Scientist: The target is a PQQ-dependent sugar dehydrogenase from Flavobacteriales, possibly just one domain of it: MSRKTILKIIPLMTAFVFSNSSAQRGIPPKDITKITHSTNYPEHLDFLPEMVNLLKVPDGWMVSIAASGLGKPRMLYHTPNGNLYVTRRDTGDVLLLKDTNNDGKFEEVKTVAAEFKGVHGITMKDGLMYLCNNNELRRYTVNTDGTLSNKEMLFNDMPSAGQHPNRTMDFGPDGKLYISIGTLCNDCKESDREAATMIQVDPSTGKRMIF

The starting design is a 72-residue minibinder: MSVRITLDSDGRIVVLNVVLSPDDRIRLYFLIAFDDDDGADYVLAVVEPRPSPNARPRRTSDSPRRVEIVVS

Where do they meet?

Colleague: All the structures and outcomes here are computed, and none is an experimental measurement. The binder's fourth strand runs alongside the target's strand from W61 to A67, joined by backbone hydrogen bonds. Other binder strands cover a hydrophobic patch formed by the target's F47, M51, L54 and L55, or reach its R74, L76 and H78.

Scientist: What does A45->V do, in that fourth strand?

Colleague: Predicted binding stays about the same. The alanine only grazes the target's S64, I65 and A66, while the larger valine rests against its V63. The pose shifts, and the binder's F30 loses the target's L55 as I32 picks it up. These exchanges may cancel out, and the starting design remains the running best.

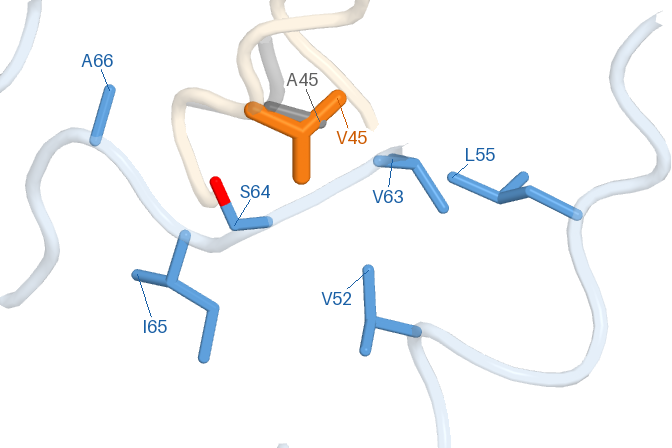
A45->V near the target's V63, S64 and I65, with the old side chain in gray, the new one in orange and target residues in blue. Dashes in these pictures mark polar contacts in a single prediction; some don't hold up in repeat predictions, and the text doesn't count them.

Scientist: How about D8->P in the first strand, with I69->V in the fifth?

Colleague: The pair is expected to help, and this variant becomes the running best. D8 lay against the target's K56, whereas proline meets its L54, a sensible partner for a nonpolar ring. I69 had no stable contact, and valine just brushes the target's T14, A15 and F16. The binder's I5 also gains the target's L55. Better hydrophobic coverage is a plausible reason, but neither change can be credited alone.

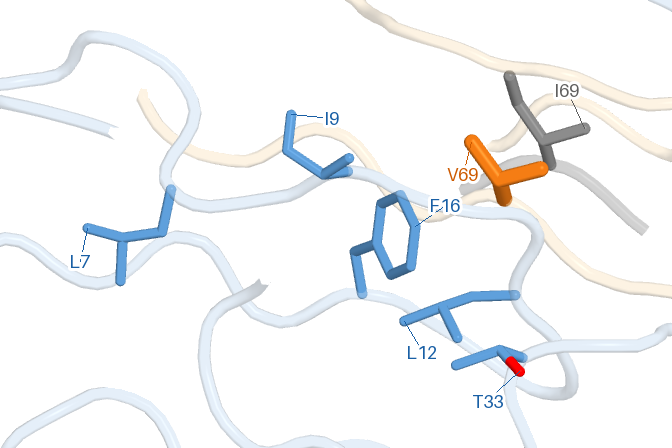
I69->V, shown with the target's L7, I9, L12, F16 and T33.

Scientist: And R4->V in the first strand, with R50->E just past the fourth?

Colleague: They make little predicted difference and are not kept. Position 4 skims the target's K56 and P58 with either side chain. Glutamate at 50 gives up arginine's hydrogen bond to the backbone of the target's W61, but still lies against G60, W61 and M62 and keeps the backbone pairing with G60. The positive charge seems dispensable here.

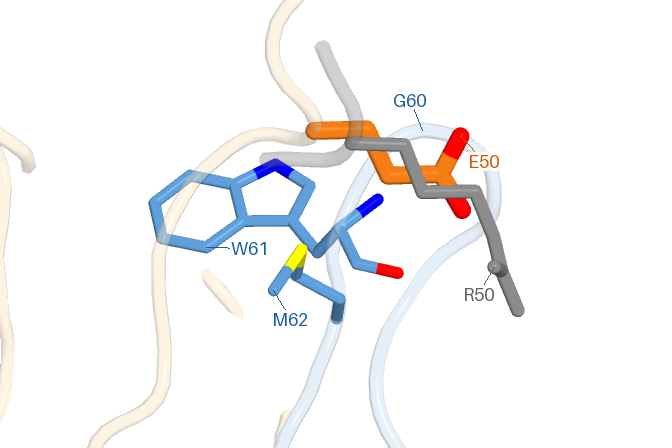
R50->E beside the target's G60, W61 and M62.

Scientist: What happens with Y42->V, in the loop before the fourth strand?

Colleague: That variant is predicted to bind about as well as the running best, which stays. Tyrosine lay against the target's K72 and P73, with a backbone hydrogen bond to G71. Valine retains only P73. Since those losses cost so little, this edge of the interface appears forgiving.

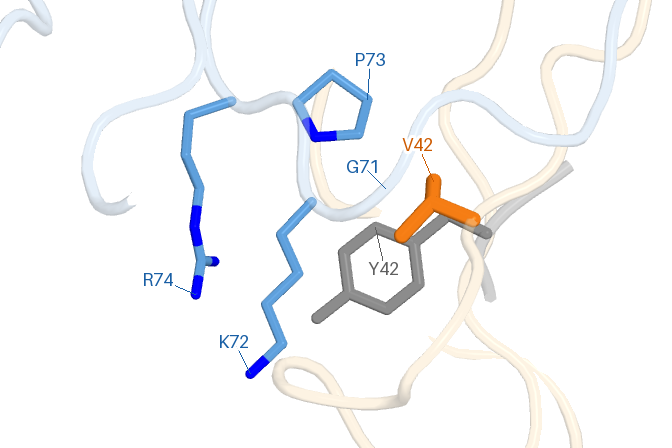
Y42->V with the target's G71, K72, P73 and R74.

Scientist: What about the loop change S61->A?

Colleague: It is expected neither to help nor to hurt, so serine stays. Neither residue makes a lasting contact with the target. The pose moves somewhat, but removing this hydroxyl takes no evident interaction away from the interface.

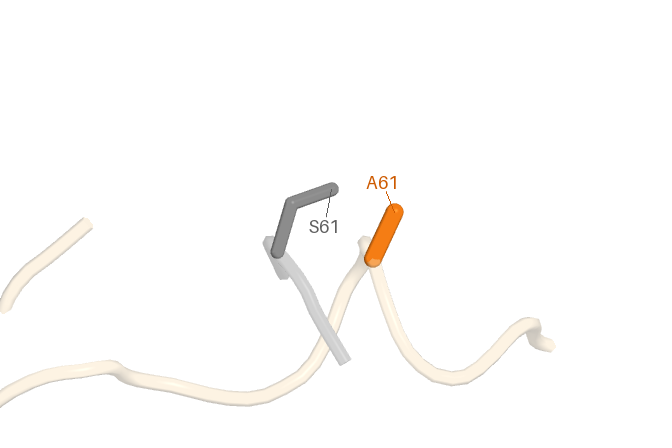
S61->A, with no target residue near enough to draw.

Scientist: Suppose V14->D in the second strand comes with V47->P in the fourth.

Colleague: That variant is predicted to bind much worse and is discarded. V47 nestled among the target's V57, W61 and V63. In the different pose that results, proline sits by the target's H78, and position 14, formerly without a regular partner, puts aspartate against its L70. Proline lacks a backbone NH and may disrupt the pairing strand, while aspartate is a poor strand former. Either change could be responsible.

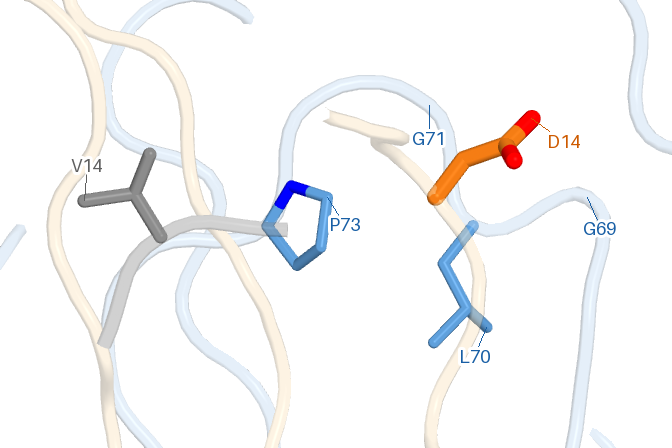
V14->D near the target's G69, L70, G71 and P73, with the old binder laid onto the new pose.

Scientist: What comes of the loop changes D37->S and R50->Q?

Colleague: The prediction is essentially level, and the running best holds. Serine, like aspartate, makes only glancing contact with the target's H44 and K72. Glutamine reproduces arginine's contacts with the target's G60, W61 and M62, hydrogen bonds included. A neutral side chain apparently serves as well as a charged one.

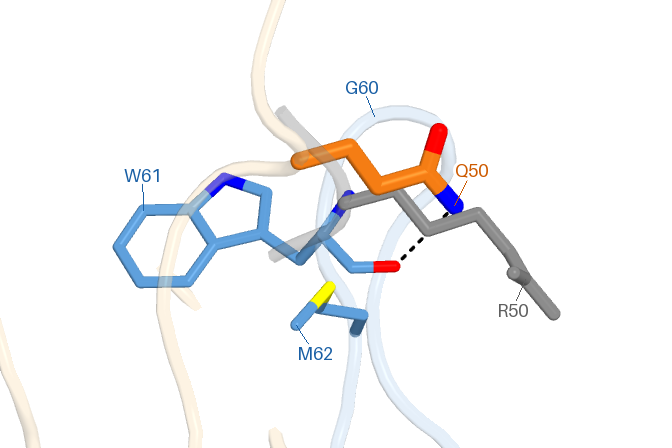
R50->Q alongside the target's G60, W61 and M62.

Scientist: And N17->V, in the second strand?

Colleague: No real gain or loss is predicted, so it is not carried forward. Asparagine forms a hydrogen bond to the backbone of the target's R74 and touches L76. Valine cannot make that side-chain bond, but leans on both M75 and L76. Nonpolar contact may compensate for the lost polar one.

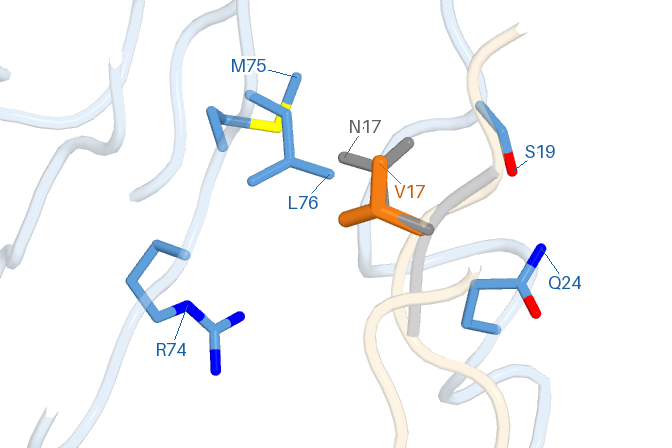
N17->V near the target's R74, M75 and L76, with the old binder laid onto the new pose.

Scientist: What does P22->G do, in the loop after that strand?

Colleague: This variant is predicted to bind better and takes over as the running best. Proline rested against the target's H78, T79 and P80. Glycine gives up that packing and forms a hydrogen bond from its backbone to H78, while the binder's I26 gains contact with the target's W61. Glycine has a backbone NH and can adopt angles closed to proline, which probably lets the loop settle into a better fit.

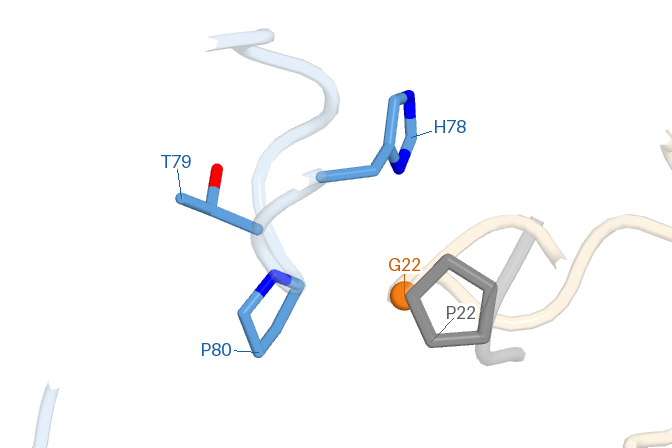
P22->G next to the target's H78, T79 and P80.

Scientist: How do F34->P in the third strand and R65->L in the fifth fare?

Colleague: Together they are expected to help, and both join the running best. Phenylalanine covered the target's F47 and M51, and proline keeps only F47. As the pose shifts, though, the binder's I13 leaves the target's L55 for F47 and M51, and the binder's I32 also reaches F47. R65 had no persistent contact, and leucine merely grazes the target's K4. Removing the bulky ring may let other side chains close over the patch, although the effects of the two changes cannot be separated.

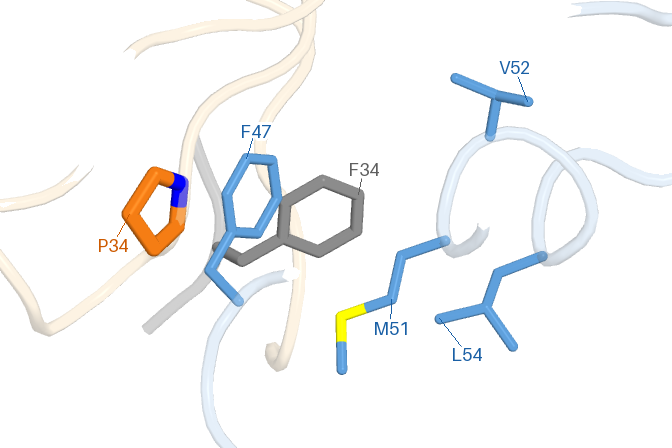
F34->P facing the target's F47, M51, V52 and L54.

Scientist: What if the change is R50->A?

Colleague: Predicted binding hardly moves, and arginine stays. Alanine loses the packing against the target's G60, W61 and M62 but preserves the backbone pairing with G60. Glutamate and glutamine preserved it too, which suggests that this position contributes mainly through its backbone.

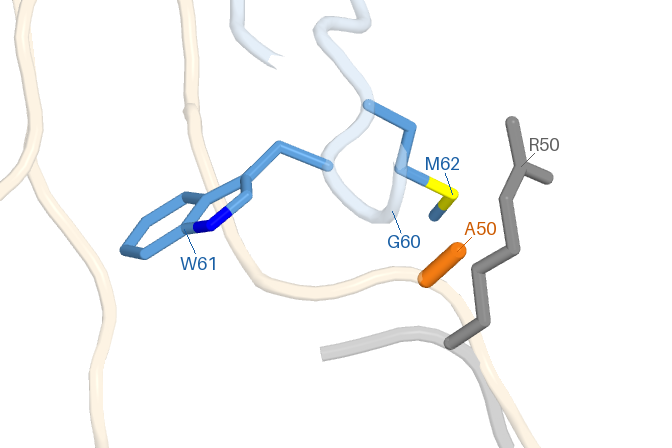
R50->A by the target's G60, W61 and M62.

Scientist: And G39->D in a loop, combined with A45->V?

Colleague: The combination is expected to be roughly neutral and is set aside. Glycine only skimmed the target's K72, whereas aspartate forms a salt bridge with it and touches H44. At 45, alanine now contacts the target's V52, and valine trades that for V63. The binder's I5 and I13 lose the target's L55 and F47, respectively. Those losses may offset the salt bridge, or water may compete with it.

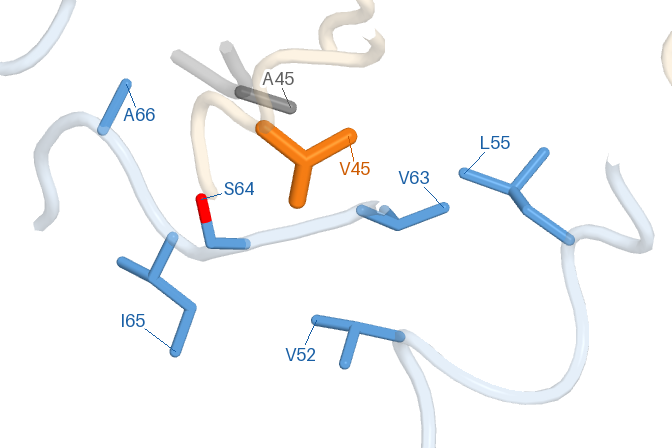
A45->V among the target's V52, L55, V63 and neighboring strand residues.

Scientist: What about two loop changes, R27->E and D41->W?

Colleague: They are expected to hurt badly, so neither is kept. R27 formed a hydrogen bond to the backbone of the target's N102 and lay against D103 and G104. Glutamate bonds to H78 instead, perhaps repelled by that acidic loop. D41 sat by the target's G69 and G71, while tryptophan spreads over L45, D46, F47, L48 and M51. Meanwhile the binder's I5 and L7 lose the target's L55, and I13 loses F47. The new contacts seem to come at the expense of established ones, though which change does the damage is unresolved.

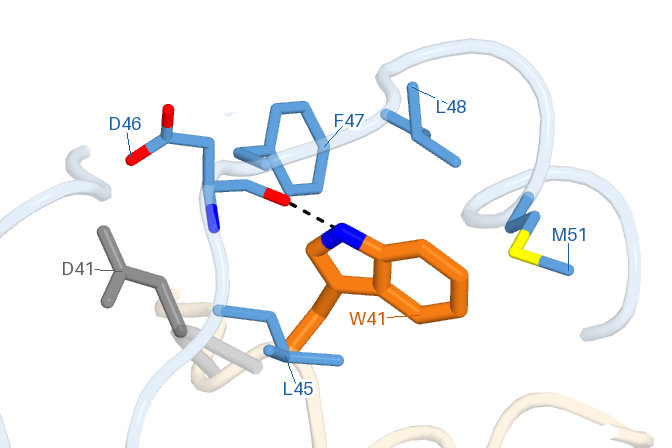
D41->W with the target's L45, D46, F47, L48 and M51, the old binder laid onto the new pose.

Scientist: And E48->L, in the fourth strand?

Colleague: Far worse binding is predicted, and glutamate stays. E48 paired through its backbone with the target's M62, but leucine holds no stable contact. The binder's Y29 also loses the target's G104, and F30 loses L55. Leucine could in principle make the same backbone bond, so the contacts do not explain why the pairing slips.

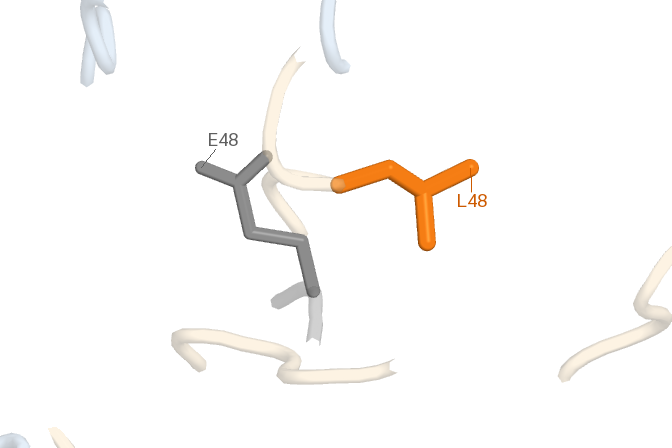
E48->L, with the old binder laid onto the new pose and no target residue close enough to draw.

Scientist: What does V18->A do, in the second strand?

Colleague: It leaves predicted binding about where it was and is not adopted. Valine brushes the target's L7, and alanine brushes its L76. Such marginal contacts probably contribute little either way.

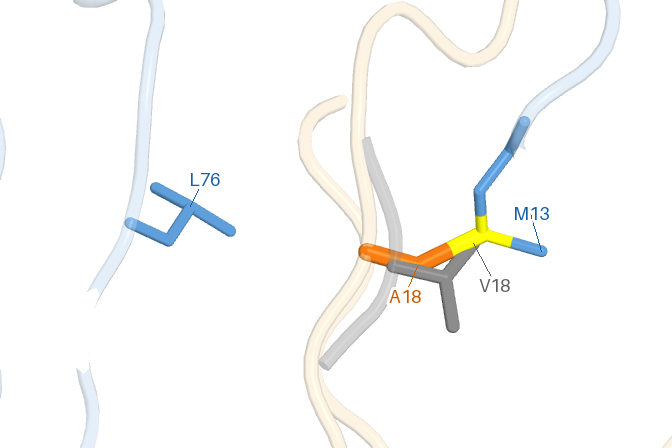
V18->A near the target's M13 and L76, with the old binder laid onto the new pose.

Scientist: Which design is best overall?

Colleague: The one carrying D8->P, I69->V, P22->G, F34->P and R65->L: MSVRITLPSDGRIVVLNVVLSGDDRIRLYFLIAPDDDDGADYVLAVVEPRPSPNARPRRTSDSPLRVEVVVS

It is predicted to bind far better than the starting design, and its interface is modelled with confidence. There, the binder's V67 and V69 also pair through their backbones with the target's I6 and K8.

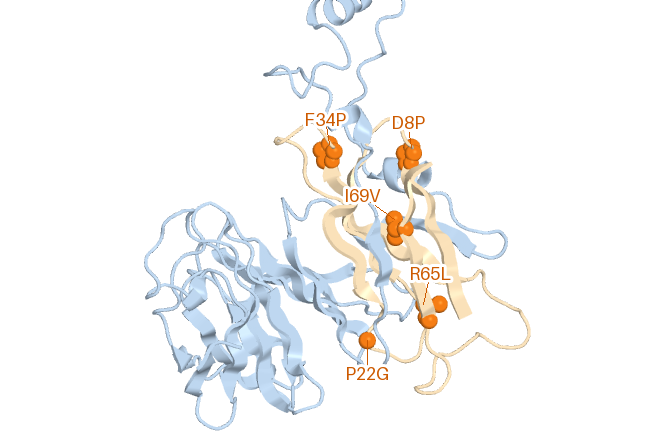
The whole final complex, with the target in pale blue, the binder in pale orange and side chains that differ from the start as orange spheres.

Scientist: So what does this target want from a binder?

Colleague: The predictions favor an intact strand pairing, with binder positions 44, 46, 48 and 50 bonded along the target's backbone from A67 to G60. They favor keeping glutamate at 48, while 50 accepts varied side chains.

Nonpolar residues flank that pairing in the best model. The binder's L44 meets the target's L76, L84 and F106, and its V47 meets V57, W61 and V63. The binder's I5, L7, P8, I13, F30, I32 and P34 cover the target's patch around F47 and L55. In the loops, the predictions favor glycine at 22, by the target's H78, and retaining arginine at 27, by its D103.

The changes to avoid, as predicted, are leucine at 48, aspartate at 14 with proline at 47, and glutamate at 27 with tryptophan at 41. A new salt bridge or a large new contact offers no assured gain when the existing hydrophobic contacts slip.